Nanobody substitutions against a Streptomyces antibiotic biosynthesis monooxygenase

Target monooxygenase sequence: MYALHALVRIAPESRAAFVEAASACVARTRDEPGCLDYSCTEDISEPGLFHFVEFWQDVDAFNSHTASPHYTAFTAALADETRIRRAGRGGATFIEGRVLSAEDRAELGLGGKPAAKS

Starting nanobody (VHH) sequence: QVQLVESGGGLVQAGGSLRLSCTASGRTSSILNMAWFRQAPGKEREFLATVNWNGGITYYMDSVKGRFTISRDKGKNTVYLQMDSLKPEDTAVYYCTAPSRDDLFLAYWGQGTQVTVSS

The two are predicted to dock like this:
Amino acid sequence: MYALHALVRIAPESRAAFVEAASACVARTRDEPGCLDYSCTEDISEPGLFHFVEFWQDVDAFNSHTASPHYTAFTAALADETRIRRAGRGGATFIEGRVLSAEDRAELGLGGKPAAKS
Amino acid sequence: QVQLVESGGGLVQAGGSLRLSCTASGRTSSILNMAWFRQAPGKEREFLATVNWNGGITYYMDSVKGRFTISRDKGKNTVYLQMDSLKPEDTAVYYCTAPSRDDLFLAYWGQGTQVTVSS
């Protein structure tokens, strides 16, 4: 499983245009065969800061997503400041891992929902 | 950092063909995909095509599908745009881009290469 957390900061005057473009991307992305989960949320503590939380079957599914028309159209819209003005730096964190099995959970002394190994 | 340099632009007659190249240098191991855009005077940048760097998966906008072909040579860190059946409305500055794994919403851009299609 391949997980991604991405951040983008959007200028107040561009918020509506961003939400429209991002909504189109989210809707199309959720139909991709290798997409396990995909969301875009605004940070309640920082207006204009948007979080993308993504779970992909594997890195190949993510690479196919980055070649898709909806992904590329969205990144093009973000690149064109005449359409959507950004307000600072973004970021991305990539995690490769797995959901813990019942055996993994037993090894860690866990009886409930999955947890990360450490 | 990644640096992108386009080449292969020029003047061509309608119905003609042209092949653009874009060579990446620097931290090229971080490239997820590469894409071609164009911008005509007074218009927004227009996405044309993209190729996934590792898998070679391609996507084309309808306006160029069947006429333009994107490809890449990983050994040369180069992406190509073969443009066939060119029309005067294809006249623009052509740019290559590479979104990075460190910031998926920040595109690295080349400086562009002019393509002029005369009737």
């Amino acid at each position: 499983m391949y997980a991604l957390h991405a951040l983008v900061r959007i200028a107040p005057e561009s918020r509506a245009a961003f939400v429209e473009a991002a909504s189109a991307c989210v809707a199309r992305t959720r139909d991709e065969p290798g997409c396990l989960d995909y969301s875009c949320t605004e940070d309640i503590s920082e207006p204009g800061l948007f979080h993308f939380v993504e779970f992909w079957q594997d890195v190949d599914a993510f690479n196919s997503h980055t070649a898709s028309p909806h992904y590329t159209a969205f990144t093009a819209a973000l690149a064109d400041e005449t359409r959507i003005r950004r307000a600072g730096r973004g970021g991305a964190t990539f995690i490769e891992g797995r959901v813990l099995s019942a055996e993994d959970r037993a090894e860690l002394g866990l009886g409930g929902k999955p947890a990360a190994k450490s | 950092q990644v640096q992108l340099v386009e080449s292969g632009g020029g003047l061509v007659q309608a119905g003609g063909s042209l092949r653009l190249s874009c060579t990446a240098s620097g931290r090229t191991s971080s490239i997820l995909n590469m894409a071609w855009f164009r911008q005509a005077p007074g218009k927004e940048r227009e996405f044309l095509a993209t190729v996934n760097w590792n898998g070679g998966i391609t996507y084309y906008m309808d306006s160029v599908k069947g006429r333009f072909t994107i490809s890449r040579d990983k050994g040369k860190n180069t992406v190509y745009l073969q443009m066939d059946s060119l029309k005067p409305e294809d006249t623009a500055v052509y740019y290559c881009t590479a979104p990075s794994r460190d910031d998926l919403f920040l595109a690295y851009w080349g400086q562009g290469t002019q393509v002029t299609v005369s009737s």

The site combines a helical face of the target, running from Phe62 to Ala79, with strand residues such as Leu4 and Phe94 and the loop residues Arg83 and Arg86. The binder starts with its CDR1, CDR2 and framework against the helices, while CDR3 reaches the strands. Numbering is sequential along each chain, with no antibody scheme applied.

All structures and binding outcomes here come from computation, and none has been measured. Each candidate is built on, and compared with, the best design so far, called the reference. Substitutions are always in the binder.

1. The pair p.Tyr59Pro and p.Pro99Leu is predicted to destabilize the complex. In the reference, binder Tyr59 in CDR2 rests against target Ser68 and Pro69, while Pro99 in CDR3 only grazes target Tyr71. The candidate cannot be placed reliably. Losing the aromatic contact is a plausible cost, though either substitution could be responsible.

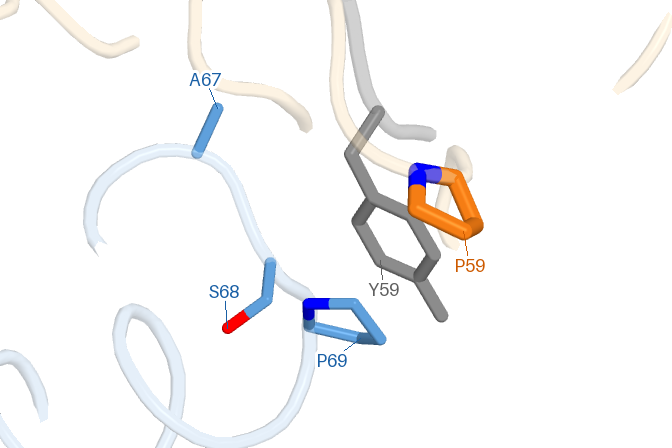
Substitution p.Tyr59Pro, overlaid on the reference pose, with the old side chain gray, the new one orange and target Ala67, Ser68 and Pro69 blue. Dashes in these pictures mark polar contacts in a single prediction; the text counts only contacts that most of the models share.

2. With p.Asn52Lys and p.Phe105Leu, the prediction against the reference is worse. Binder Asn52 hydrogen-bonds to the backbone of target Asn63, and binder Phe105 nestles among target Ala6, Phe52, Phe74 and Leu78. No dependable pose emerges, but leucine may underfill that hydrophobic pocket, and lysine may be too long to keep the hydrogen bond.

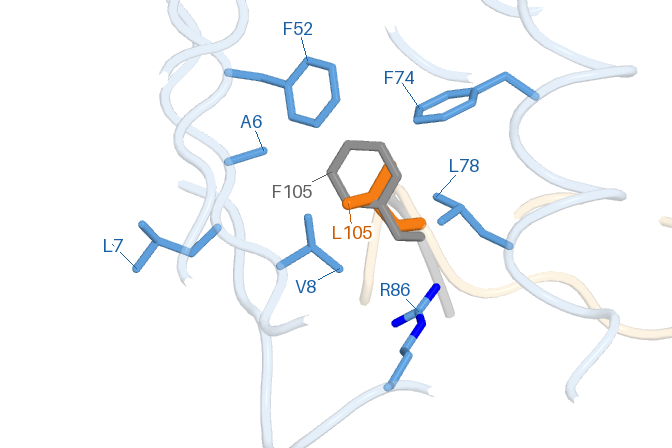
Substitution p.Phe105Leu among target Ala6, Phe52, Phe74 and Leu78.

3. For p.Tyr59Arg with p.Asp103Glu, the computed call is worse. The binder again gives up its ring against target Ser68 and Pro69, whereas its Asp103 has only marginal contact with target Gly90 and Gly91 to lose. The new pose is uncertain. Two setbacks involving Tyr59 suggest that the ring matters, although neither isolates it.

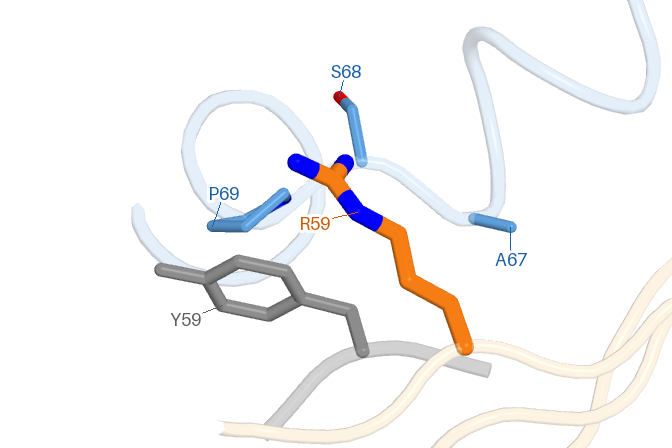
Substitution p.Tyr59Arg beside target Ala67, Ser68 and Pro69.

4. Versus the reference, the candidate with p.Arg101Lys and p.Asp102Ser is predicted to bind about equally well. Both CDR3 positions merely brush the target around Ala92, before and after, which may explain the tolerance. New contacts elsewhere, including binder Phe47 against target Pro69, bring no clear benefit, so the starting design remains the reference.

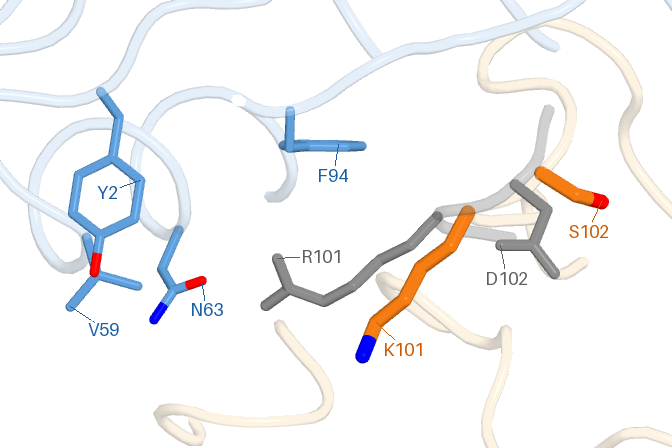
Substitutions p.Arg101Lys and p.Asp102Ser with target Asn63 and Phe94.

5. Together, p.Thr50Asn and p.Ala107Phe are modelled as an affinity-enhancing change. Binder position 50 trades packing against target Ala67 for a hydrogen bond to the backbone of Thr66. Binder Ala107 has no steady partner, but phenylalanine reaches target Thr75, Leu78 and Ala79. Covering that largely nonpolar helical patch probably helps, though the credit cannot be divided. Both substitutions carry forward.

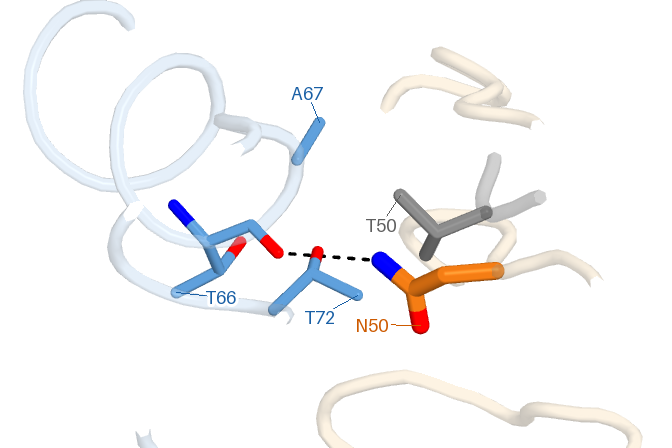
Substitution p.Thr50Asn near target Thr66, Ala67 and Thr72.

6. If the binder takes on p.Asn33Met and p.Phe107Met, its engagement is expected to be severely impaired. Asn33 in CDR1 lightly touches target Thr66 and Tyr71, and binder Phe107 covers the helical patch. The candidate has no trustworthy pose, but flexible methionine may be a poor stand-in for a broad, flat ring.

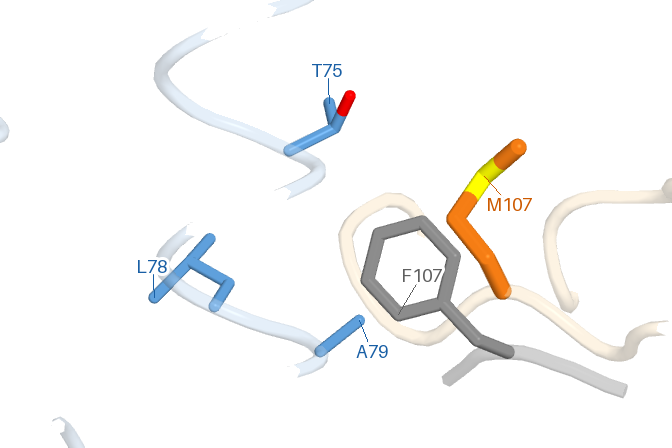
Substitution p.Phe107Met facing target Thr75, Leu78 and Ala79.

7. The predicted outcome of p.Asn50Tyr with p.Phe107Leu is a much less stable complex. The binder loses both the amide that bonds to target Thr66 and the ring over Thr75, Leu78 and Ala79. With the new geometry unresolved, crowding by tyrosine and reduced coverage by leucine are only possible explanations.

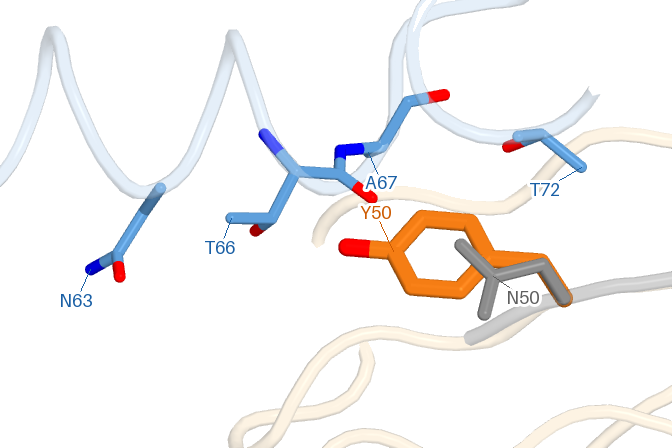
Substitution p.Asn50Tyr, overlaid on the reference pose, with target Asn63, Thr66, Ala67 and Thr72.

8. With p.Leu32Tyr and p.Leu104Trp, the model comes out far worse than the reference. Binder Leu32 lies against target Phe62 and Thr66, and binder Leu104 against target Leu4, Ala92 and Phe94. Both replacements are bulkier and may not fit, though there is no reliable pose to confirm a clash.

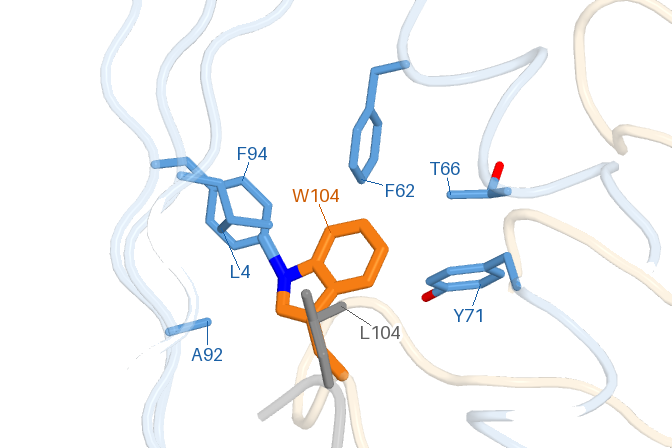
Substitution p.Leu104Trp with target Leu4, Tyr71, Ala92 and Phe94.

9. For p.Leu32Phe plus p.Asp103Ile, the predicted call is far worse. In this reference, binder Asp103 forms a salt bridge with target Arg86 and contacts Gly90. Isoleucine cannot keep that charge pairing, and an aromatic residue at binder position 32 may again be too large. The candidate's placement stays uncertain.

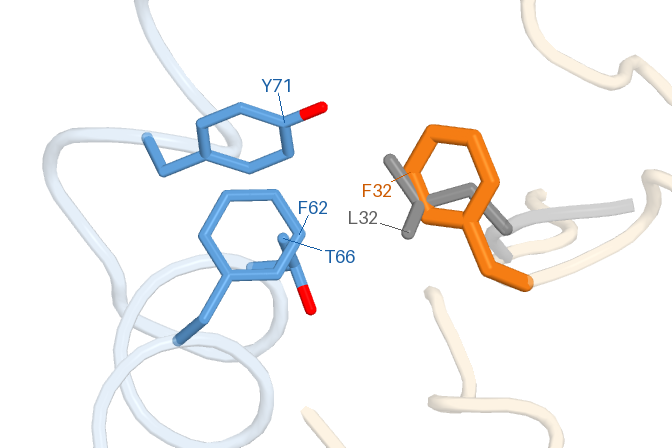
Substitution p.Leu32Phe, overlaid on the reference pose, with target Phe62, Thr66 and Tyr71.

10. Versus the reference, the candidate with p.Pro99His and p.Arg101Leu is predicted to be much the stronger binder. Binder Pro99 makes no lasting contact, whereas histidine settles against target Tyr71 and Thr75. Binder Leu101 keeps arginine's contact with target Phe94 and adds Phe62, and a nonpolar side chain plausibly suits those rings. The gain comes despite binder Asn50 losing its hydrogen bond to target Thr66. Both substitutions join the reference.

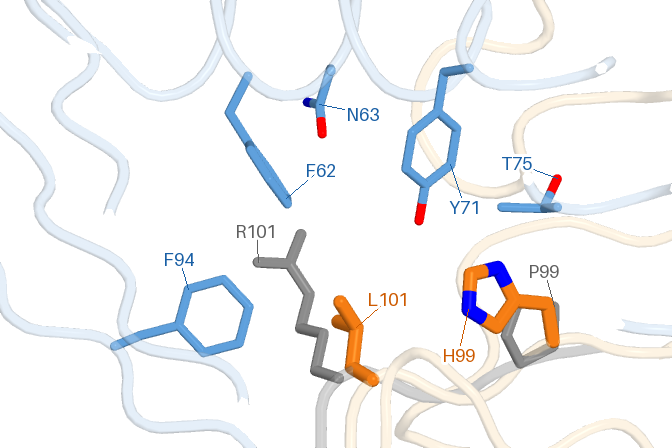
Substitutions p.Arg101Leu and p.Pro99His with target Phe62, Tyr71, Thr75 and Phe94.

11. Combining p.Ile57Thr and p.Leu104Arg is a strongly affinity-reducing change in the model. Binder position 57 swaps packing against target Ala67 for a hydrogen bond to its backbone. Binder Arg104 loses leucine's contacts with target Leu4 and Ala92 and finds no steady replacement. The pose shifts, and binder His99 no longer rests on target Tyr71. A long, positive side chain may be hard to accommodate here.

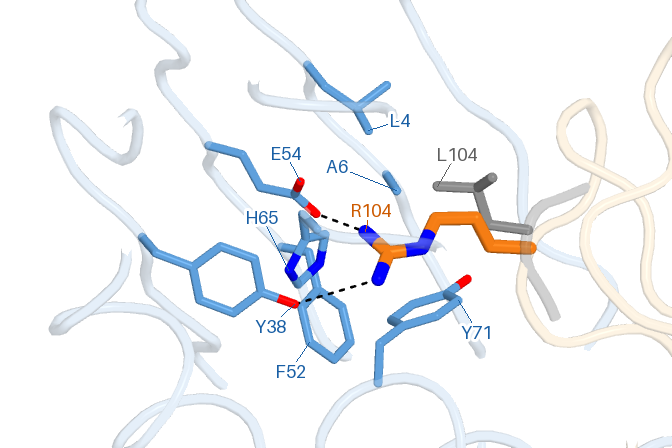
Substitution p.Leu104Arg with target Leu4, Ala6, Phe52 and Tyr71.

12. If the binder takes on p.Asn50Thr and p.Leu104Arg, its predicted engagement falls sharply. Binder Asn50 sits against target Thr72, which threonine hardly reaches. Binder Arg104 now lies near target Arg86, suggesting charge repulsion, and binder Phe105 loses contact with target Leu7 and Phe52. Arginine is the shared suspect in this candidate and the previous one, though it is not tested alone.

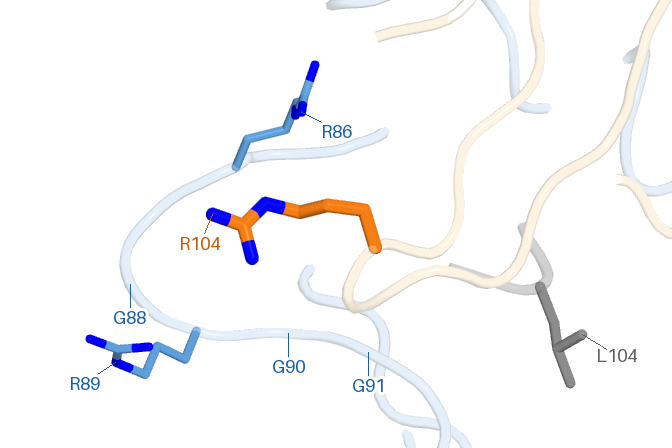
Substitution p.Leu104Arg near target Arg86, Arg89 and Gly90, with the old binder overlaid on the new pose.

13. The pair p.Gly55Thr and p.Leu104Asp is predicted to stabilize the complex. Binder Asp104 gives up leucine's packing against target Leu4 and Ala92 and instead hydrogen-bonds to the backbone of Gly90 and Gly91. Glycine leaves the backbone accessible, and a short carboxylate is well suited to accepting bonds from its amides. Binder Asp103 also gains a backbone-to-backbone bond with target Ala92, and binder His99 a hydrogen bond to target Tyr71. Binder position 55 goes from no steady contact to skimming target Asn63 and Ala67, so aspartate looks the likelier contributor, without proof. Both are kept.

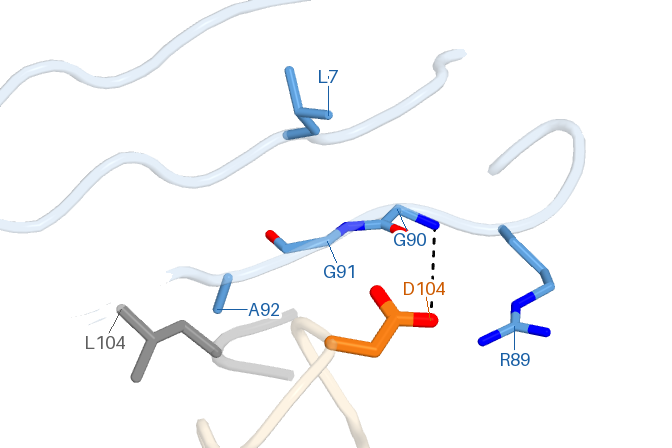
Substitution p.Leu104Asp near target Gly90, Gly91 and Ala92, with the old binder overlaid on the new pose.

14. With p.Asn50Gly and p.Asp103Glu, the prediction is far worse than for the reference. Glycine removes the side chain that meets target Thr72 and may loosen CDR2. Binder Asp103 bonds to target Ala92 through its backbone, which glutamate could also do, so the contacts do not explain any cost there. No convincing pose is found.

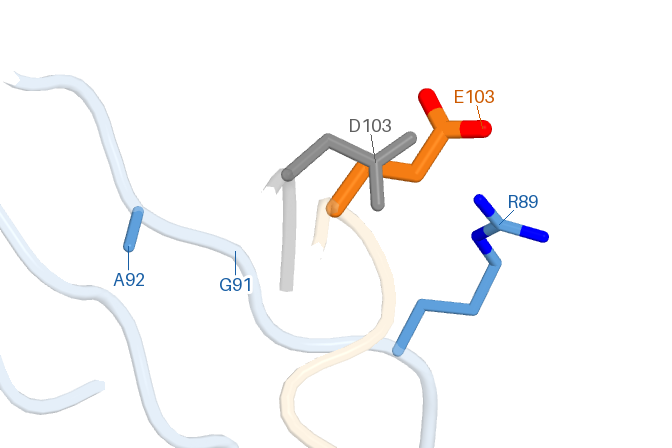
Substitution p.Asp103Glu beside target Arg89, Gly91 and Ala92.

15. For p.His99Val with p.Asp104Leu, the computed call is far worse. Valine cannot make histidine's hydrogen bond and scarcely reaches target Tyr71. Leucine forfeits the bonds to target Gly90 and Gly91 and only grazes Ala6. The binder shifts, breaking the salt bridge from its Glu44 to target Arg83. Leu104 is present in earlier references, so the large drop may reflect losing both polar anchors together.

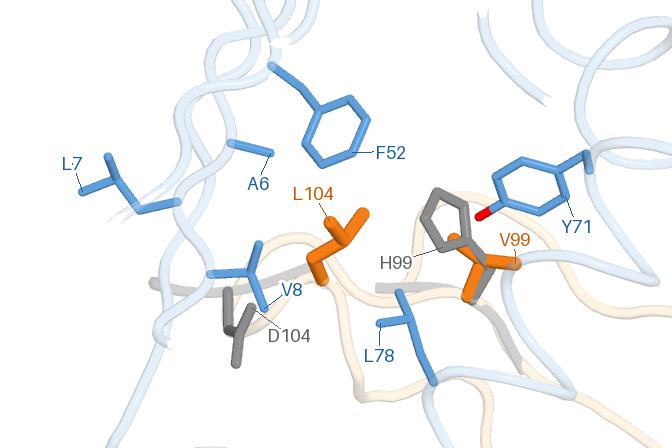
Substitutions p.Asp104Leu and p.His99Val near target Ala6, Tyr71 and Leu78, with the old binder overlaid on the new pose.

16. Versus the reference, the candidate with p.Asn52Leu and p.Leu101Glu is expected to bind much more weakly. Binder Asn52 hydrogen-bonds to target Thr66 and touches Ala67, while binder Leu101 lies on target Ala92 and Phe94. The new pose is unresolved, but removing a hydrogen-bonding group and putting charge on a nonpolar patch could both hurt.

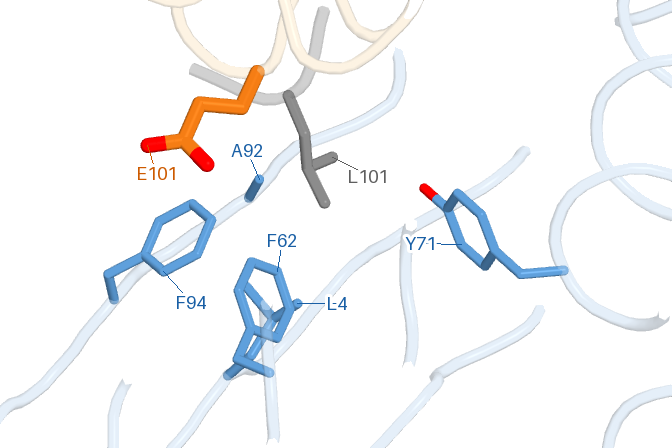
Substitution p.Leu101Glu, overlaid on the reference pose, with target Phe62, Ala92 and Phe94.

The best design overall is candidate 13, which is predicted to bind far better than the start and has a confidently modelled interface. It carries p.Thr50Asn, p.Gly55Thr, p.Pro99His, p.Arg101Leu, p.Leu104Asp and p.Ala107Phe.

Final sequence: QVQLVESGGGLVQAGGSLRLSCTASGRTSSILNMAWFRQAPGKEREFLANVNWNTGITYYMDSVKGRFTISRDKGKNTVYLQMDSLKPEDTAVYYCTAHSLDDDFLFYWGQGTQVTVSS

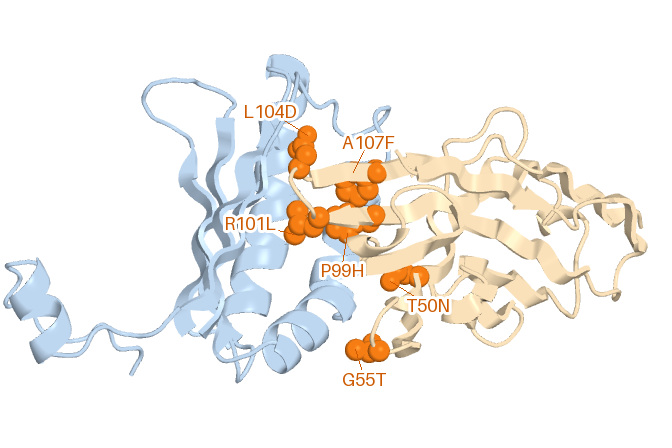
The whole final complex, with the target pale blue, the binder pale orange and side chains that differ from the start as orange spheres.

For this target, the predictions favor a CDR3 that combines nonpolar packing with well-placed hydrogen bonds. The packing comes from binder Phe107 over target Thr75, Leu78 and Ala79, binder Phe105 against target Val8 and Leu78, and binder Leu101 on target Ala92 and Phe94. The polar anchors are a histidine at 99 for target Tyr71, a short acidic residue at 104 for the backbone of target Gly90 and Gly91, and the main chain of binder Asp103 for target Ala92.

Along the helices, the models favor keeping the binder's compact amides at 33, 50 and 52, Ile57, and the aromatic Phe37, Phe47, Tyr59 and Trp109, with binder Glu44 paired to target Arg83 nearby. The framework residues among these are supported by their contacts alone.

The predictions disfavor arginine or tryptophan at binder position 104, aromatics at 32 or 50, negative charge at 101, replacing Asp103, and removing the rings at 59, 105 or 107. Because every candidate changes two residues, each of these single-position preferences remains an inference.